Designing a minibinder against a Pantoea BssS family protein

The target is a BssS family protein from Pantoea, and the sequence used here may be a single domain of it.

Target sequence: MNEFNRFTFYPVTGWHIGPLSDHQALVLQFGYVDPDAPDEQALQESRFFGLTLEMARVLVNHLSEQIARAEQETGNVTKQ

The site spans the target's strands around T13–L20 and V27–V33, strand residues L43 and E45, and nearby loops bearing F9, P11, P35, D39 and F48. The binder is a mostly helical protein of 93 residues.

Starting binder: SEEQERLWRRYFRLMRRMQRYFWEEQRERGINPDFRFDPEEAEEEEGEGLTEAEAFARHARRYRRQMRRLFRQYLREHPEEWRELRRVHRRLQ

In silico complex, binder last:
């Protein structure tokens, strides 16, 4: 494993989403910024990702769970 | 390290501000991220009709243009926040 690989992520600025009912699927594309790109090229778009409706439901449930965990850890408990 | 942790906190703070800007501006301008296929409208507009995938691609191109315009606005209104985000991003790499 290359020790110089770094974790990098890019701010999501938006998304485009909708069903392809003929295929019982959703298509999702994220918009994001790459701060290393020149300004006029910094706003970028991901590939189109396809999810079956079943996998989309799983993703929604996982997101809900992780949001709840994060909110619980960051300050819903009164400190004495 | 403590410096890395501070840089990540600053990065997330800047990201949160940018995301709020884009979200609020999209709502104010009526920019629609949702695609909904209507086969009757697609047939009326194109004669032979579009498939769902073709209609999605057309909507995605329209959405992309709107978001590009919004990003240019962001660069004009918040150039210092953009420069700082770039600087912190480079240090985290």
């Amino acid at each position: 494993m290359n020790e110089f690989n770094r974790f990098t992520f890019y701010p999501v600025t938006g998304w485009h989403i909708g069903p392809l009912s003929d295929h019982q699927a959703l298509v999702l594309q994220f918009g994001y910024v790459d701060p290393d790109a020149p300004d006029e090229q910094a706003l970028q778009e991901s590939r189109f990702f396809g999810l079956t409706l079943e996998m989309a439901r799983v993703l929604v449930n996982h997101l809900s769970e992780q949001i709840a965990r994060a909110e619980q850890e960051t300050g819903n408990v009164t400190k004495q | 390290s403590e410096e890395q942790e501070r840089l990540w906190r600053r990065y997330f703070r800047l990201m949160r501000r940018m995301q709020r800007y884009f979200w609020e501006e999209q709502r104010e301008r009526g920019i629609n991220p949702d695609f909904r296929f209507d086969p009757e409208e697609a047939e009326e507009e194109e004669g032979e009709g579009l498939t769902e995938a073709e209609a999605f691609a057309r909507h995605a191109r329209r959405y992309r243009r709107q978001m590009r315009r919004l990003f240019r606005q962001y660069l004009r209104e918040h150039p210092e926040e953009w420069r700082e985000l770039r600087r912190v991003h480079r240090r985290l790499q």

All structures and binding effects here come from computation, and none has been measured. At the start, the binder's helix 1 lies along target F7–T13, and the following loop forms backbone hydrogen bonds with target I17. Helix 3 crosses the strands, while helix 4 reaches target P35 and D39. Every swap is made in the binder, on the best design so far.

Design 1. Next to the starting design, the Q19N/F35A/A53G/L92F variant is predicted to bind the target far worse. No reliable complex emerges, so only the old contacts can guide us. Binder Q19 hydrogen-bonds to the backbone of target V12, which a shorter asparagine might not reach, and binder F35 rests on target G18. Glycine may also loosen helix 3. No single swap can be blamed, and the set is dropped.

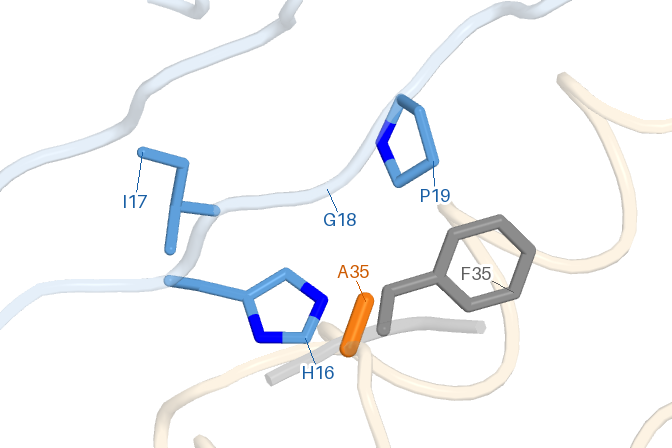
F35A beside target H16, I17, G18 and P19, with the old side chain in gray, the new one in orange and target residues in blue. Each close-up shows one of several predicted models, with close polar atoms joined by dashes; only those that persist from model to model count as bonds in the text.

Design 2. R86L vs. the best design so far: predicted binding is weaker. The arginine lies against target P35, hydrogen-bonds to its backbone and forms a salt bridge with target D39. Leucine keeps only the nonpolar contact, which suggests that the polar interactions matter here. R86 stays.

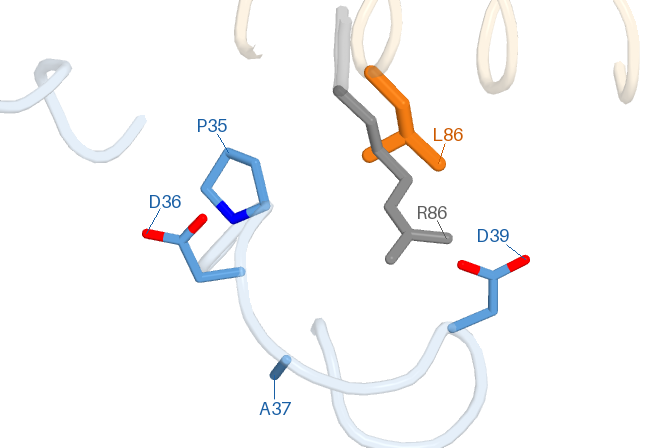
R86L with target P35, D36, A37 and D39.

Design 3. Judged against the best design so far, the A53L/F56I variant's predicted hold is neither firmer nor looser. Binder F56 covers target H16, I17, G18, V27 and F48, whereas isoleucine meets just L20. Position 53 only grazes target L20 with either side chain. The contacts do not explain why giving up so much costs so little. Neither swap is kept.

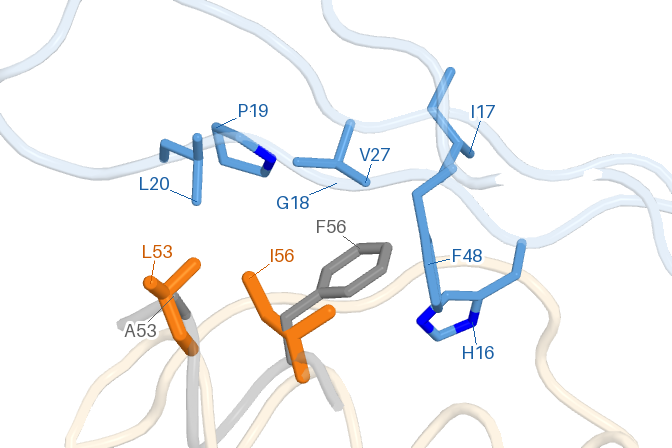
F56I and A53L with target H16, I17, G18, L20, V27 and F48.

Design 4. The F22Y/E52F variant is expected to bind far worse than the best design so far, and its position on the target is uncertain. Binder E52 sits near a like charge, target D22, but it also hydrogen-bonds to the backbone of target S21 and D22. Phenylalanine cannot make those bonds. That is a plausible cost, though the swap at 22, against target T13, may contribute. Both are discarded.

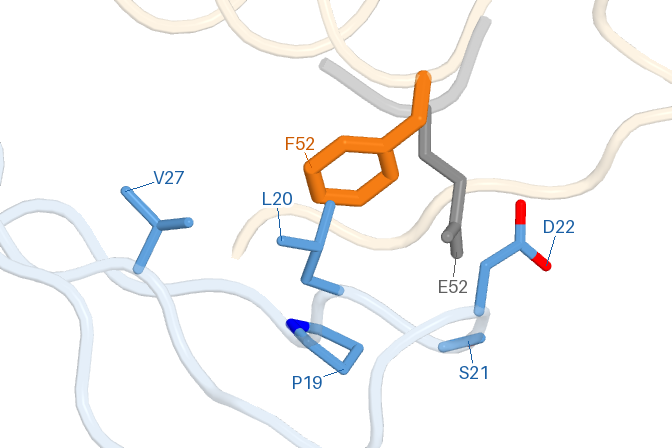
E52F with target L20, S21 and D22.

Design 5. A60E/L92F vs. the best design so far: weaker in the prediction, with no dependable binding geometry. Binder A60 nestles against target H16 and F48, where a longer, charged side chain may be hard to accommodate. L92 has only marginal contact with target R6. The two effects cannot be separated, and neither swap is kept.

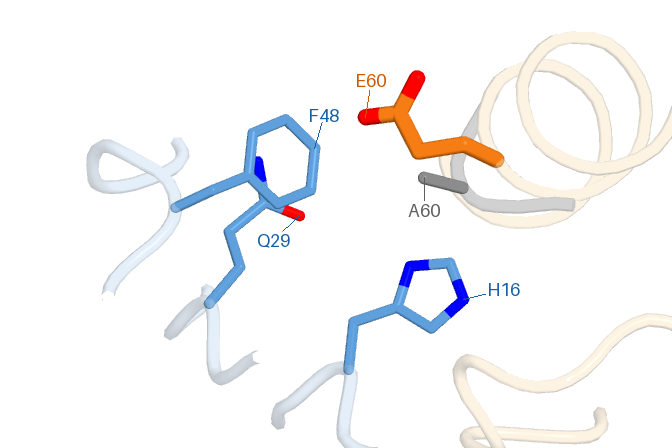
A60E with target H16, Q29 and F48.

Design 6. The Q4E/F35V/R64L/F71L variant's computed hold is far looser than that of the best design so far. The model cannot place it with confidence. The swaps remove the ring of binder F35 from target G18, the salt bridge from binder R64 to target E45, and the ring of binder F71 from target V33, A42 and L43. These losses may add up, and the set is dropped.

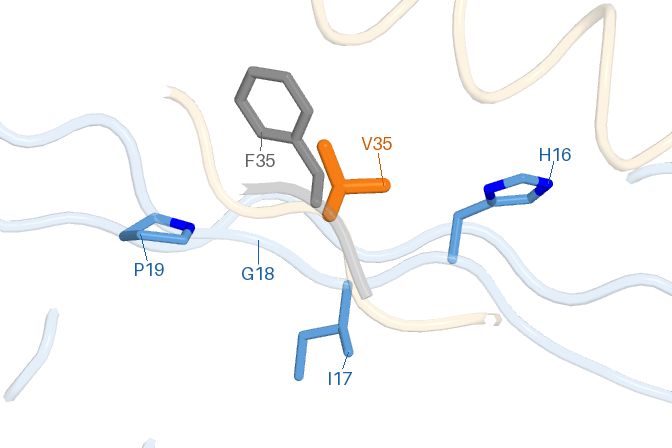
F35V with target H16, I17, G18 and P19.

Design 7. Next to the best design so far, L75F is predicted to bind worse, again without a trustworthy complex. Binder L75 merely brushes target D39, so its contacts offer little explanation. The larger ring might disturb the binder's own packing. L75 stays.

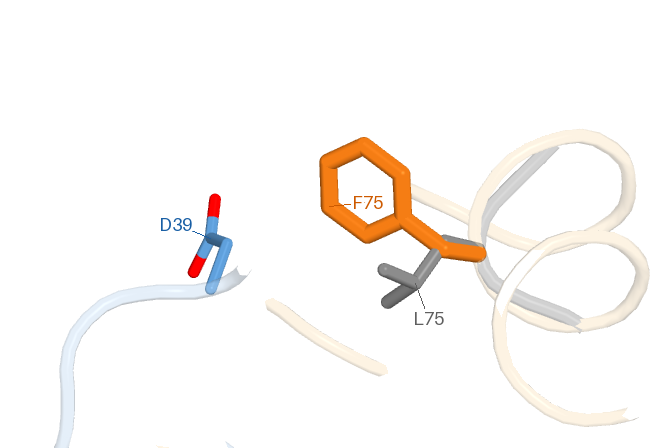
L75F with target D39.

Design 8. F56T/R68L vs. the best design so far: equivalent predicted binding. Threonine makes no lasting target contact, while leucine at 68 touches target L43 as arginine did. Binder F35 now meets target I17, V27 and F48, previously covered by F56. One aromatic ring may therefore be standing in for another. The swaps are not carried forward.

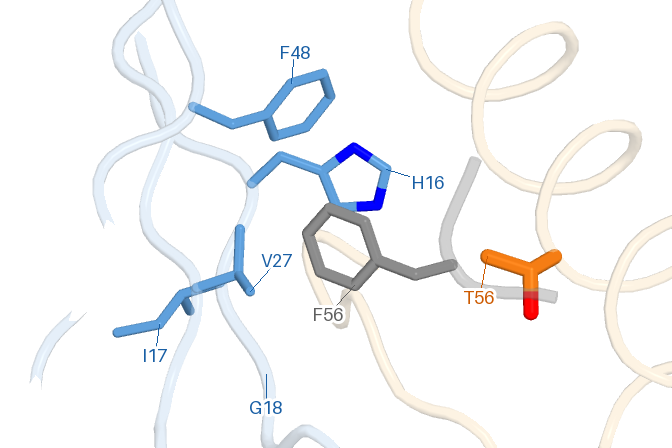
F56T with target H16, I17, G18, V27 and F48.

Design 9. Judged against the best design so far, the R86K/H89F variant's modelled hold is firmer. Lysine loses the backbone hydrogen bond to target P35 but, unlike leucine in design 2, preserves the salt bridge to target D39. Binder H89 touched only target P35, and phenylalanine also reaches T8, Y10 and D36. A retained charge and broader packing could explain the gain, although neither swap is tested alone. Both are carried forward.

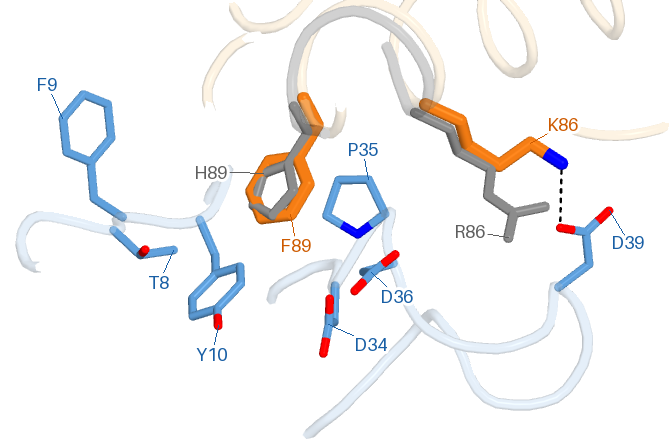
H89F and R86K with target T8, Y10, P35, D36 and D39.

Design 10. The F22Y variant is predicted to bind worse than the best design so far. Both rings lie against target T13, so the contacts do not account for the drop. Perhaps the added hydroxyl is partly buried without a hydrogen-bond partner. This swap may also have contributed to the loss in design 4. F22 stays.

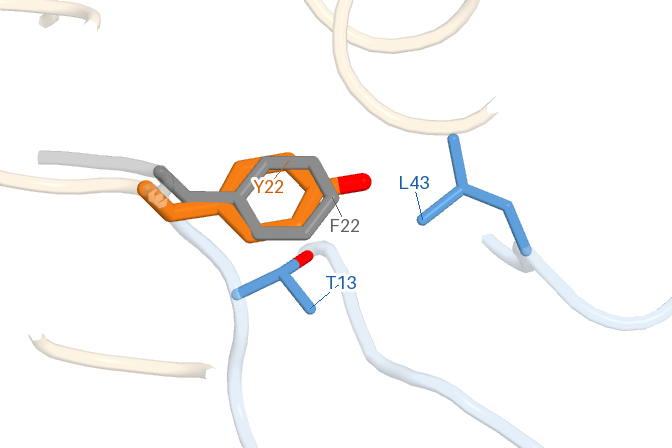
F22Y with target T13 and L43.

Design 11. F89W vs. the best design so far: about equivalent in computed binding. Tryptophan keeps target P35 and D36 but loses T8 and Y10. Either ring seems adequate against the proline, and the extra bulk brings no evident benefit. F89 stays.

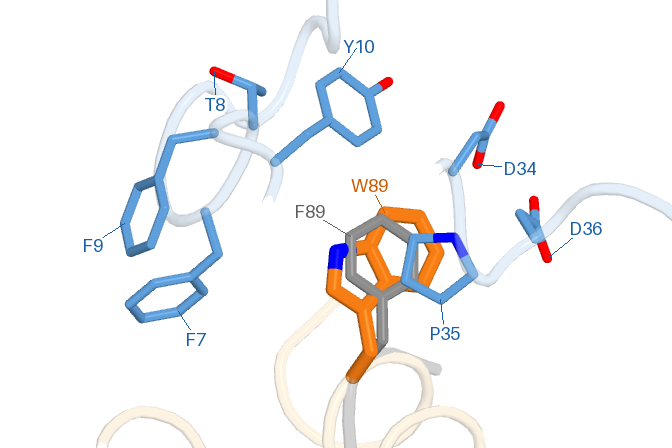
F89W with target T8, Y10, P35 and D36.

Design 12. Against the best design so far, the Q19V/P33I/F35L/A60S variant's predicted hold is looser. Valine loses the hydrogen bond to the backbone of target V12, and isoleucine loses the proline's contact with target W15. Leucine at 35 gains target H16, V27 and F48, while binder F56 leaves H16 and F48. Serine still touches target F48, and the backbone bonds to target I17 survive. The new contacts apparently fail to repay the losses, and the set is dropped.

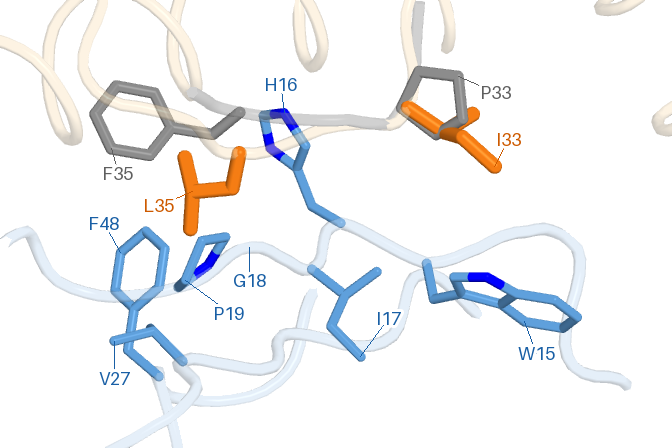
F35L and P33I with target W15, H16, I17, V27 and F48.

Design 13. Next to the best design so far, F56K/L75M/K86L/Q93D is expected to bind far worse, and no convincing complex forms. Leucine at 86 removes the charge that pairs with target D39, as in design 2. Lysine at 56 would bring a charge to the largely nonpolar patch around target V27 and F48. Binder positions 75 and 93 had only faint contacts. The blame cannot be apportioned, and nothing is kept.

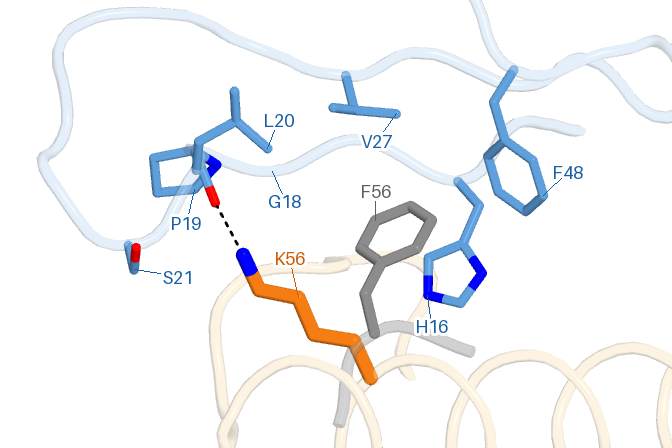
F56K with target H16, L20, V27 and F48.

Design 14. R64F vs. the best design so far: predicted binding is stronger. In that design the arginine touches only target E45, without its starting salt bridge. Phenylalanine keeps that contact and spreads over target Q29, F30 and G31. Glycine has no side chain, so it probably leaves room for a flat ring to settle against the strand. This single swap is carried forward.

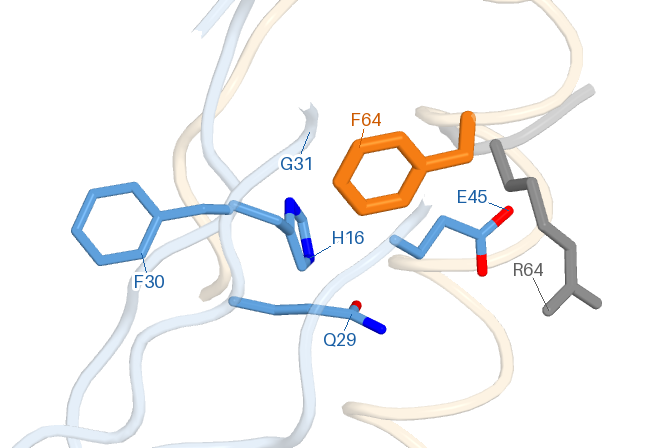
R64F with target Q29, F30, G31 and E45.

Design 15. Judged against the best design so far, the F22L/D34G/H59Y/F64R variant's modelled hold is far looser. Arginine at 64 forms a salt bridge with target E45 but gives up Q29, F30 and G31. Binder Y63 also loses its hydrogen bond and packing with target W15. Positions 22 and 59 still touch target T13 and H16, and glycine at 34 may make the loop more flexible. Undoing design 14 probably explains part of the loss. All are discarded.

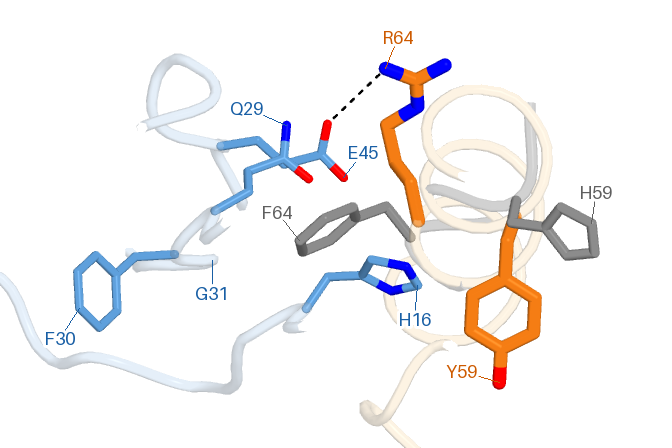
F64R and H59Y with target H16, Q29, F30, G31 and E45.

Design 16. Next to the best design so far, the W8E/F22L/E24R/H59Q variant is predicted to bind better. Binder W8 lay against target F7 and F9, whereas glutamate only skims F7. Glutamine at 59 largely withdraws from target H16, leucine at 22 keeps target T13, and position 24 stays clear of the target. Elsewhere, binder F56 gains target L28 and Q29. The swapped residues' own contacts do not explain the improvement, and none can take individual credit. All are kept.

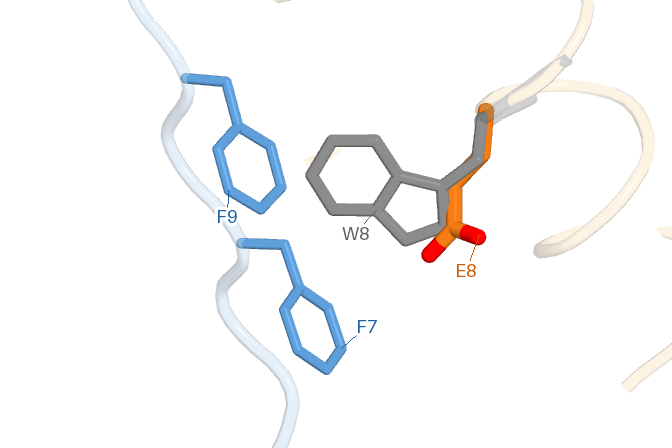
W8E with target F7 and F9.

Design 16 is the best overall and is predicted to bind far better than the start, with a confidently modelled interface. It carries W8E/F22L/E24R/H59Q/R64F/R86K/H89F.

Final binder: SEEQERLERRYFRLMRRMQRYLWREQRERGINPDFRFDPEEAEEEEGEGLTEAEAFARQARRYFRQMRRLFRQYLREHPEEWRELKRVFRRLQ

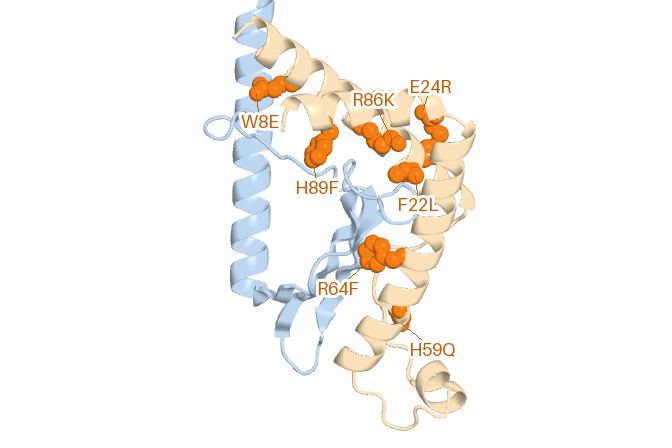
The final complex, with the target in pale blue, the binder in pale orange and side chains that differ from the start as orange spheres.

What does this target want? The predictions most clearly favor phenylalanine at binder 64, over target Q29–G31, and a positive charge at 86, beside target D39. They also favor an aromatic ring at 89 against target P35, though that gain arrives together with lysine at 86. Position 56 covers target V27 and F48 but tolerates smaller uncharged side chains in the combinations tried.

The rest of the modelled interface is worth preserving, on less direct evidence. Binder P33 and F35 pair through the backbone with target I17. Binder Y11, Q19, E52 and Y63 hydrogen-bond to the target's backbone, while F71 and W82 supply nonpolar bulk against target V33 and A42. Position 22 takes phenylalanine or leucine, and position 60 is probably best left small.

The predictions argue against tyrosine at 22, phenylalanine at 75, leucine at 86 and a return to arginine at 64. Charges at 56 or 60 and small side chains at 35 are also suspect, but they appear only alongside other swaps.